Substitutions in a nanobody designed against an SRPBCC domain-containing protein

The target, an SRPBCC domain-containing protein from the Bacteroidota/Chlorobiota group, has the sequence: MGSIRHILHINRNIEDVKSAILEKDHLISWYTNDITIKDIESNKMEFKFGDISATALITLDANIIEWKYVDSTFEMLIGNSLTFTLEEKENKTRVLAEQNGFDLESDMCANFNFSLGKYLESLRQYLQYGDKEGWGCEDYRS

The starting nanobody has the sequence: DVQLQESGGGLVQAGGSLRLSCAASGSILSFDTLGWWRQAPGKEREFVARIYLRQLIDLADSVKGRFTISIDSAENTLALQMNRLKPEDTAVYYCFAKNDNDYWGQGTQVTVSS

Predicted structure:
């Protein structure tokens, strides 16, 4: 089992990048427009992409954001995480995105690798230019 | 429709403490994000402290270990406890709250003398 890893650089400060990854108001623009906060007393979000869904328990520790999956239509995600490690330098933010729990030789890993890369580029375009390319948005790239 | 009002600002000597409070006209628990920004004369407004999802605390590096952000649901307020204040902390401090919309308070002056 291994991790999918992507590094991207976003020409925005770390506070804006944190907001985009932690707040529904931003997530509906770059990730999916179908998000439910499961319980106002909890840090859980359900992300839906039509018949596909995942529910993540969200944590923040300094500049590390974790989406730990507690439910999903993809059973292999359950108990695994997507982690964003952020580093700011000169008003830009480096993002290391890591998603564990994959057989790196599998077609599933290859599919998730491409899909994660697409959504991370959507995040960068949203933050830098205001583009709304999330699933269910008008400019979504299917 | 939502109004935010800061209080607790003032003049304090370096090394001192202040507690800022932000009262909301609606339920403060209805917001996904609550926080404090500040603006010194001639400078851009800068991040100080923030709570995401009412649980996840983030602090600017310049205030870590000195400032504490909290929600007082009984008083319907957001608080910023500021300890070991420095002249560099002198600014107007703004309360911020967010759900589908962004809301800002009018600000409270904090002045730290050396």
């Amino acid at each position: 089992m291994g991790s999918i890893r992507h590094i991207l650089h976003i020409n925005r400060n770390i506070e804006d990048v944190k907001s985009a990854i932690l707040e529904k108001d931003h997530l509906i623009s770059w990730y999916t427009n179908d998000i439910t906060i499961k319980d106002i007393e909890s840090n859980k979000m359900e992300f839906k992409f039509g018949d596909i869904s995942a529910t993540a328990l969200i944590t923040l520790d300094a500049n590390i954001i974790e989406w730990k999956y507690v439910d999903s239509t993809f059973e292999m995600l359950i108990g695994n995480s997507l982690t964003f490690t952020l580093e700011e330098k000169e008003n830009k933010t480096r993002v290391l995105a890591e998603q564990n729990g994959f057989d790196l030789e599998s077609d599933m890993c290859a599919n998730f690798n491409f899909s994660l890369g697409k959504y991370l580029e959507s995040l960068r375009q949203y933050l830098q230019y205001g583009d709304k390319e999330g699933w269910g948005c008008e400019d979504y790239r299917s | 429709d939502v109004q935010l009002q800061e209080s607790g600002g003032g003049l304090v000597q370096a090394g001192g403490s202040l507690r800022l409070s932000c009262a909301a006209s609606g339920s403060i628990l209805s917001f996904d994000t609550l926080g404090w920004w500040r603006q010194a004369p001639g400078k851009e407004r800068e991040f100080v402290a923030r709570i995401y999802l009412r649980q996840l605390i983030d602090l600017a590096d310049s205030v870590k270990g000195r400032f504490t952000i909290s929600i007082d649901s009984a008083e319907n307020t957001l608080a910023l406890q500021m300890n070991r204040l420095k002249p560099e902390d002198t600014a107007v401090y703004y309360c911020f709250a967010k759900n589908d919309n962004d809301y800002w308070g009018q600000g409270t002056q904090v002045t730290v003398s050396s």

The site includes helical target residues from Glu15 to His26, a stretch from Ile37 to Met45, and a strand bearing Ile58, Thr59 and Leu60. The nanobody meets it mainly through CDR2, helped by Thr33 in CDR1, Lys98 in CDR3 and framework Phe47. Numbering is sequential along each chain, not by an antibody scheme. All structures and binding changes are computed, not measured in the lab. Every substitution is in the nanobody, and each mutant is built from and compared with the running best, initially the starting design.

The first mutant changes tyrosine 52 to glutamine and arginine 54 to threonine, both in CDR2. Tyr52 lies against target Lys18, Ser19, Leu22, Glu23 and Leu60, while Arg54 touches target Ile40 and hydrogen-bonds to its backbone. The mutant is predicted to bind far worse and has no reliable pose. Losing the broad aromatic surface may be responsible, but the two effects cannot be separated.

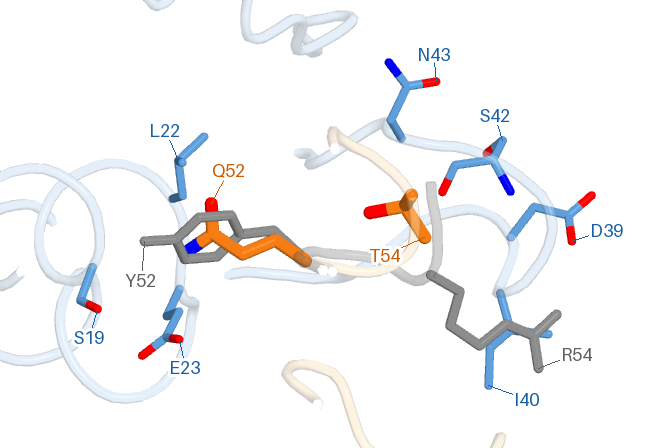
Tyrosine 52 to glutamine and arginine 54 to threonine, overlaid on the earlier pose near target Leu22, Glu23 and Ile40, with old side chains gray, new ones orange and target residues blue. Throughout, dashed lines are the polar contacts of just the one model drawn; some don't hold up in repeat predictions, and the text doesn't count them.

Aspartate 58 to asparagine alters a CDR2 residue that touches target Leu60 and forms a salt bridge with target Lys18. Predicted binding is far worse, and the complex cannot be modelled with confidence. Asparagine keeps nearly the same shape without the charge, which suggests that the salt bridge matters.

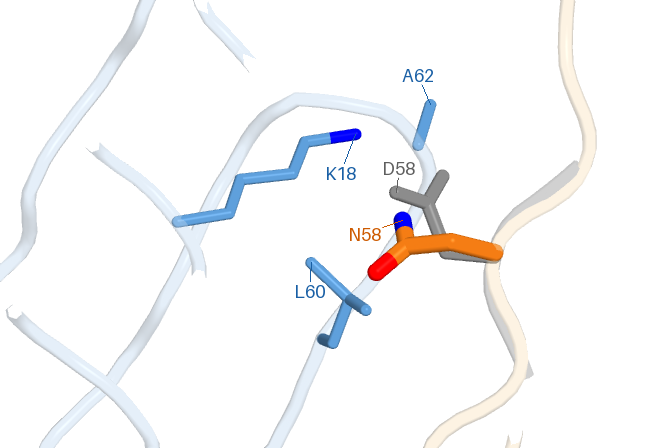
Aspartate 58 to asparagine, overlaid on the earlier pose beside target Lys18 and Leu60.

Tyrosine 52 to glutamine is next paired with arginine 54 to tyrosine, replacing the ring over target Leu22 and the side chain bonded to the target Ile40 backbone. This mutant is also predicted to bind far worse, with an uncertain pose. The glutamine it shares with the first mutant is a plausible cause, although both also lose Arg54.

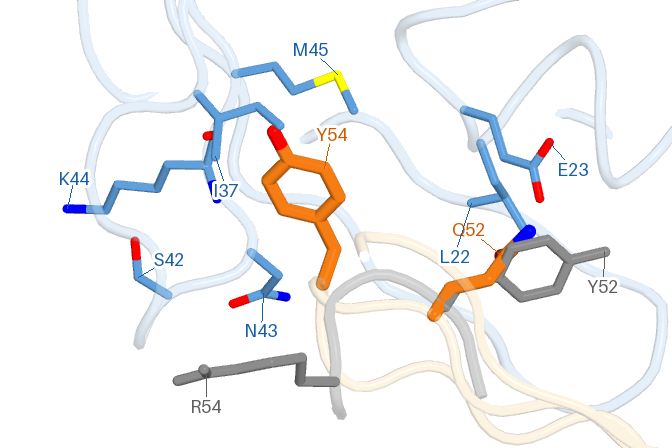
Tyrosine 52 to glutamine and arginine 54 to tyrosine, overlaid on the earlier pose near target Leu22, Glu23 and Asn43.

Leucine 53 to phenylalanine enlarges a CDR2 side chain that rests on target Asn43 and Met45. The result is much worse predicted binding, and the starting design stays. The ring keeps both contacts and reaches target Leu22 and Ile40, so the contacts do not explain the loss.

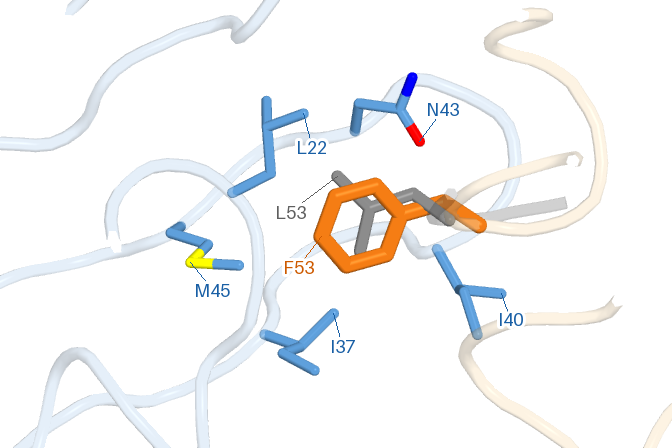
Leucine 53 to phenylalanine among target Leu22, Ile40, Asn43 and Met45.

Another mutant combines aspartate 32 to tyrosine in CDR1 with glutamine 55 to lysine in CDR2. Asp32 only grazes target Ile37, while Gln55 touches target Asn43 and hydrogen-bonds to the target Glu41 backbone. The pair is predicted to bind better and becomes the running best. Tyr32 now packs against Ile37, and Lys55 stays on Asn43 without the backbone bond. An aromatic ring probably suits isoleucine better than a carboxylate does, and both substitutions make the nanobody more positive opposite an acidic site. Either could account for the gain.

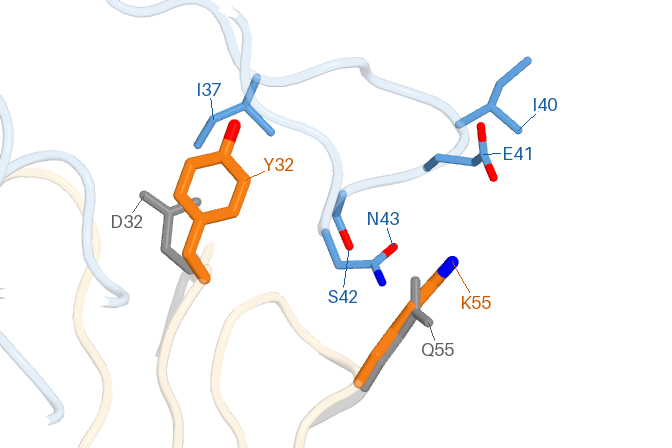
Aspartate 32 to tyrosine and glutamine 55 to lysine near target Ile37, Glu41 and Asn43.

Leucine 56 to asparagine puts a polar group where CDR2 covers target Ile58, Thr59 and Leu60. Modelled binding becomes far worse. Asn56 hydrogen-bonds to the backbone of Ile58 and Leu60 but no longer packs on Ile58, and nanobody Lys98 loses its bond to target His26. The new bonds apparently cannot replace leucine's nonpolar fit against the strand.

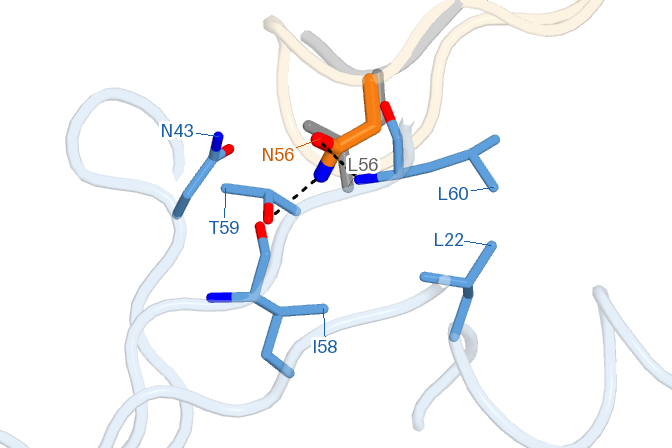
Leucine 56 to asparagine against target Ile58, Thr59 and Leu60.

Tyrosine 52 to aspartate is then combined with arginine 54 to asparagine. Tyr52 retains its original contacts in the running best, whereas Arg54 now only brushes target Asp39 and Ser42. The mutant is predicted to bind far worse and finds no dependable pose. A carboxylate near target Leu22 and acidic Glu23 is the likelier problem, though it is not tested alone.

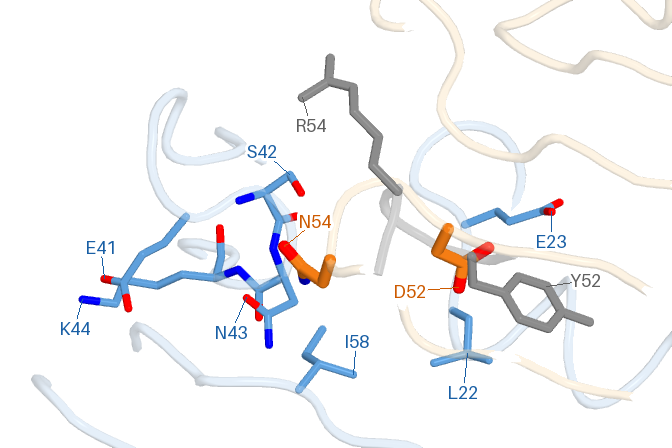
Tyrosine 52 to aspartate and arginine 54 to asparagine, overlaid on the earlier pose near target Leu22, Glu23 and Ser42.

Threonine 33 to valine and tyrosine 52 to leucine replace two residues that touch target Glu23, the threonine through a hydrogen bond. Predicted binding is again far worse. Val33 cannot form that bond, and Leu52 reaches only target Leu22 and Glu23, giving up Lys18, Ser19 and Leu60. Nanobody Arg50 gains a salt bridge to Glu23, but this seems not to offset the lost bond and reduced packing.

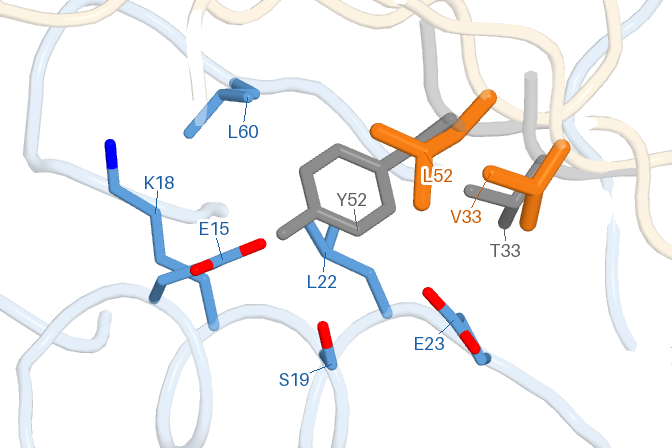
Threonine 33 to valine and tyrosine 52 to leucine near target Ser19, Leu22, Glu23 and Leu60.

Leucine 53 to phenylalanine returns alongside arginine 54 to leucine. Here Leu53 packs on target Asn43, Met45 and Ile58 and makes a backbone hydrogen bond with target Ser42, while Arg54 has little contact. This mutant is predicted to bind better, and both substitutions are carried forward. Phe53 loses the Ser42 bond but adds target Ile37 and Ile40, and Leu54 lies on target Ile40 and Glu41. Nanobody Tyr32 and Lys55 gain hydrogen bonds, while Arg50 and Lys98 each lose one. Fuller coverage of the nonpolar patch may explain the gain. Since Phe53 alone was unfavorable in the starting design, its value appears to depend on Leu54, the inherited Tyr32 and Lys55, or both.

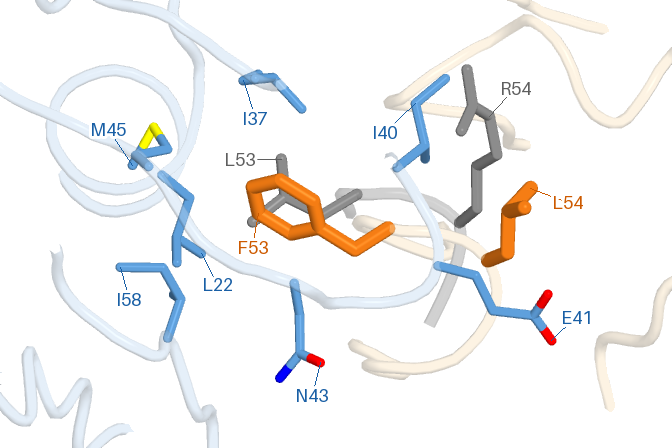
Leucine 53 to phenylalanine and arginine 54 to leucine near target Ile37, Ile40, Glu41 and Met45.

Phenylalanine 31 to tryptophan enlarges a CDR1 residue that scarcely reaches target Ile40. The mutant is predicted to bind worse. Trp31 makes no more contact, and nanobody Thr33 loses its hold on target Glu23, which pairs with nanobody Arg50 and Tyr52 instead. The larger ring may disturb CDR1.

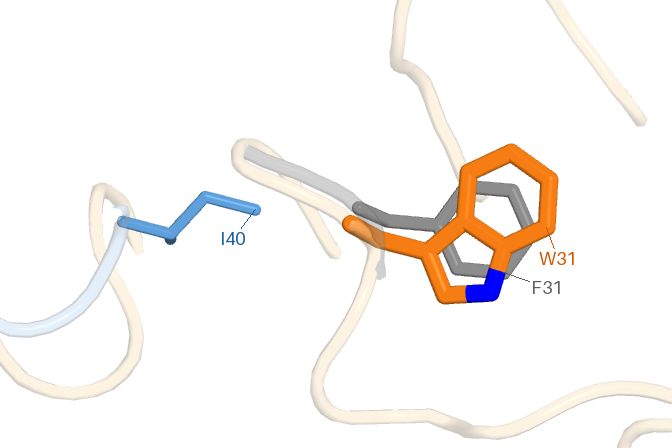
Phenylalanine 31 to tryptophan near target Ile40.

Leucine 56 to tyrosine places a ring at the position covering target Ile58, Thr59 and Leu60. Binding is expected to be far worse. Tyr56 trades Ile58 for target Asn43, and nanobody Thr33 again parts from target Glu23. Asparagine also lost the Ile58 packing, so the strand seems to favor leucine's size and nonpolar shape.

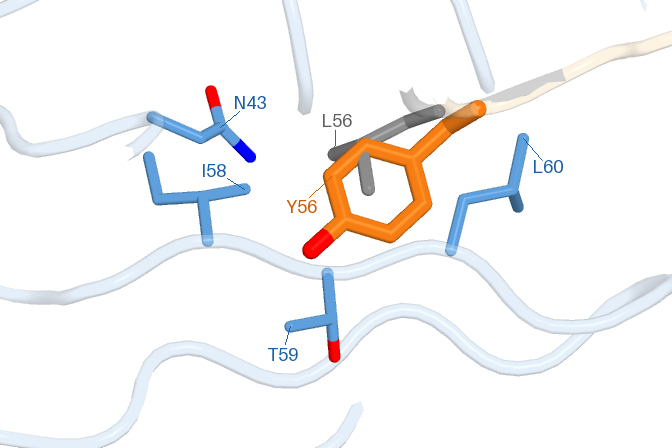
Leucine 56 to tyrosine near target Asn43, Ile58, Thr59 and Leu60.

Isoleucine 57 to valine trims a CDR2 residue in marginal contact with target Leu60. Predicted binding is essentially unchanged, and Ile57 is retained. Valine is equally peripheral, so the missing methyl group probably contributes little.

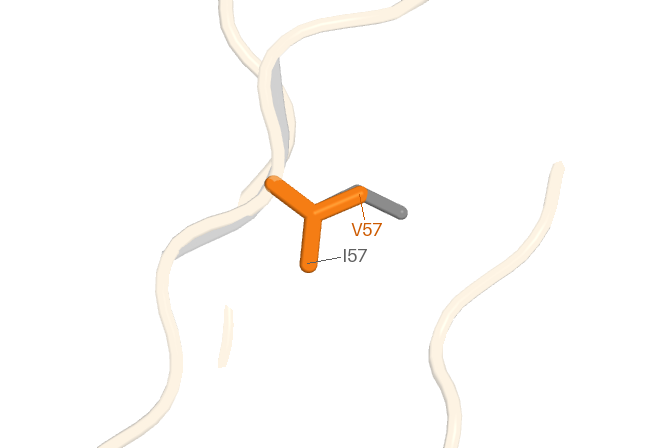
Isoleucine 57 to valine, with no target residue close enough to be drawn.

Tyrosine 52 to glutamate replaces the ring that now lies on target Leu22, Glu23 and Leu60. The mutant is predicted to bind far worse, with no trustworthy pose. This substitution isolates position 52 and suggests that an acid is a poor replacement for a ring between two leucines and another acid.

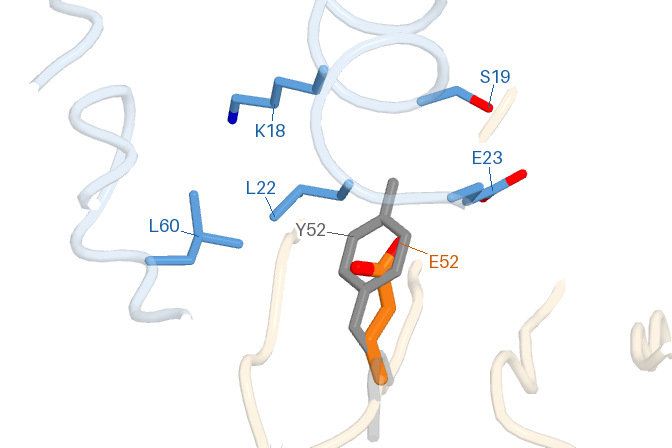
Tyrosine 52 to glutamate, overlaid on the earlier pose near target Leu22, Glu23 and Leu60.

Tyrosine 52 to leucine and phenylalanine 53 to leucine remove adjacent rings, which together span target Leu22, Glu23, Leu60 and the patch around Ile40. Much worse binding is predicted. Leu52 misses Leu60, Leu53 keeps only target Asn43 and Met45, and nanobody Tyr32 loses contact with target Glu23, Lys24 and Asp25. Nonpolar character seems insufficient without the reach of the rings.

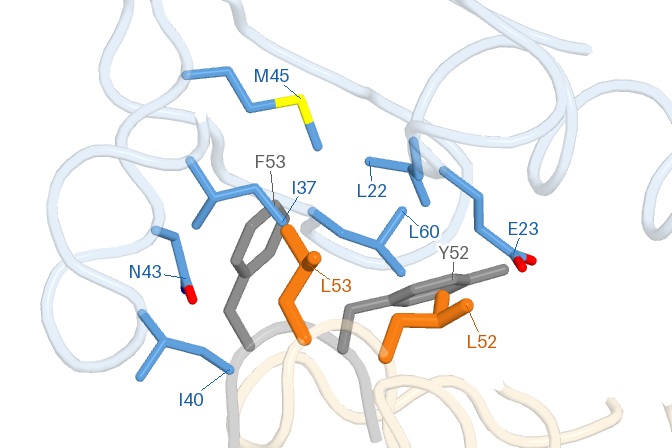
Tyrosine 52 to leucine and phenylalanine 53 to leucine near target Leu22, Ile40, Met45 and Leu60.

Phenylalanine 53 to glycine is paired with lysine 55 to arginine. Phe53 fills the patch around target Ile40 and Met45, and Lys55 now hydrogen-bonds to target Asn43 and the Glu41 backbone. The prediction is far worse binding, without a settled pose. Glycine would empty the patch and loosen the loop, a likelier cause than the charge-preserving arginine, although neither is isolated.

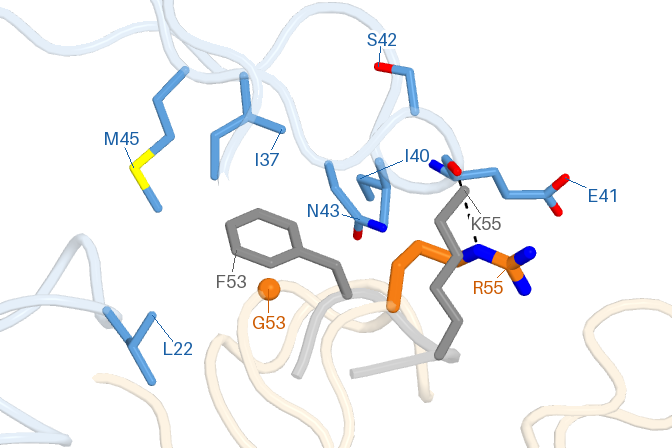
Phenylalanine 53 to glycine and lysine 55 to arginine near target Ile40, Glu41, Asn43 and Met45.

Lysine 55 to serine and aspartate 58 to tryptophan replace the residues bonded to target Glu41 and Asn43 and to target Lys18, respectively. This mutant is predicted to bind far worse and cannot be placed reliably. Loss of the Lys18 salt bridge would fit the asparagine result, and the short serine may add to the cost.

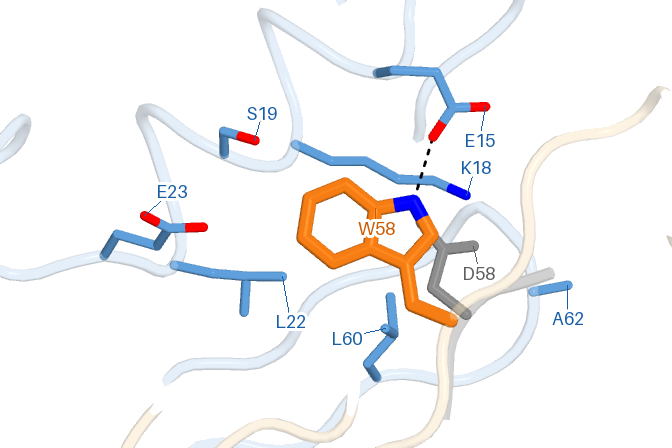
Aspartate 58 to tryptophan near target Lys18 and Leu60.

Tyrosine 52 to aspartate and leucine 56 to phenylalanine alter two side chains that share target Leu60. Predicted binding is far worse, and the pose is uncertain. Either could be responsible, since the pair resembles the unfavorable Glu52 and Tyr56 substitutions.

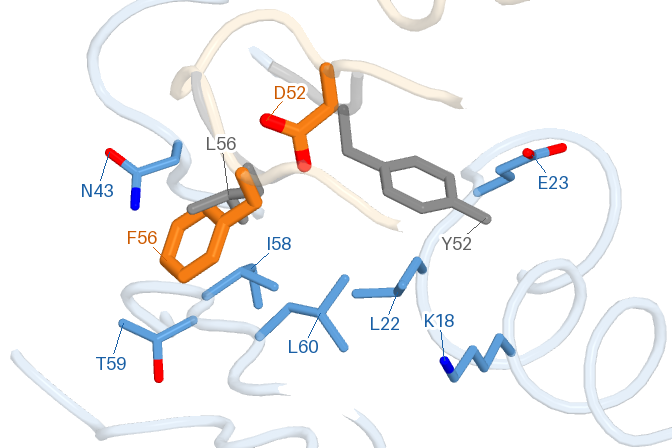
Tyrosine 52 to aspartate and leucine 56 to phenylalanine, overlaid on the earlier pose near target Leu22, Glu23, Ile58 and Leu60.

Tyrosine 52 to phenylalanine removes the hydroxyl from the ring lying on target Leu22, Glu23 and Leu60. The mutant is predicted to bind better and becomes the running best. Phe52 keeps all three contacts, and nanobody Arg50 regains its hydrogen bond to target Ser19. The ring appears to be what this position needs, and dropping the hydroxyl may avoid burying a polar group.

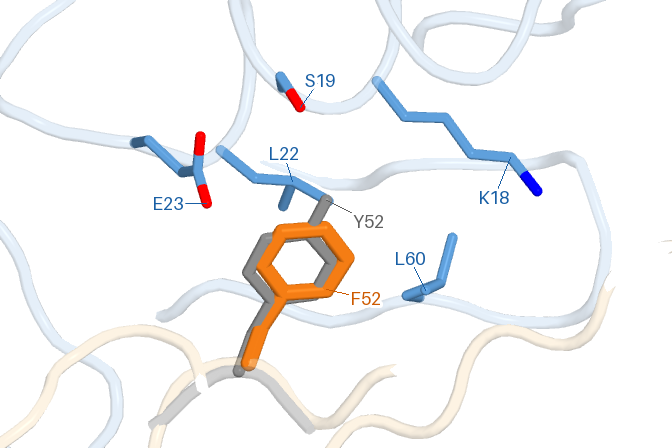
Tyrosine 52 to phenylalanine near target Ser19, Leu22, Glu23 and Leu60.

The best design overall carries Tyr32, Phe52, Phe53, Leu54 and Lys55. It has a confidently modelled interface and is predicted to bind far better than the start. Its sequence is: DVQLQESGGGLVQAGGSLRLSCAASGSILSFYTLGWWRQAPGKEREFVARIFFLKLIDLADSVKGRFTISIDSAENTLALQMNRLKPEDTAVYYCFAKNDNDYWGQGTQVTVSS

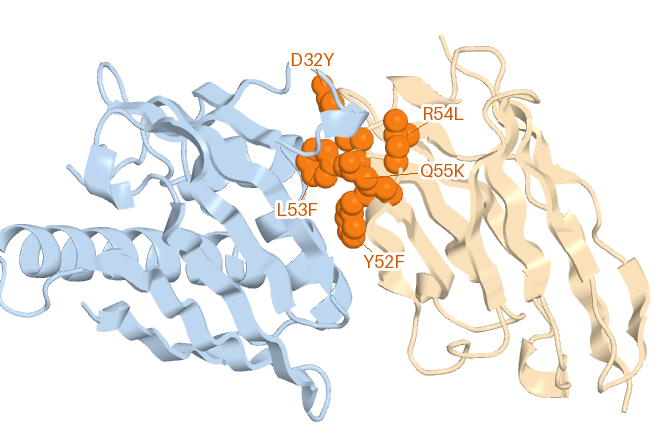
The final complex, with the target pale blue, the nanobody pale orange and the side chains that differ from the start as orange spheres.

Against this target, the predictions favor a nonpolar CDR2 core edged by polar contacts. The core needs an aromatic ring at nanobody position 52, preferably phenylalanine, over target Leu22 and Leu60, and leucine at 56 against the target strand. Tyr32, Phe53 and Leu54 cover target Ile37, Ile40 and Met45, and are supported only in combination with each other and Lys55, which bonds to target Glu41 and Asn43.

At the edge, the predictions favor keeping the negative charge of Asp58 opposite target Lys18 and the Thr33 hydrogen bond to target Glu23. Nanobody Phe47 and Arg50 on target Glu15, and Lys98 on target Glu23 and Asp25, remain in place but are untested. Position 57 tolerates valine. The predictions disfavor acidic, small polar or aliphatic residues at 52, polar or aromatic residues at 56, neutral residues at 58, tryptophan at 31, and phenylalanine at 53 without its accompanying substitutions.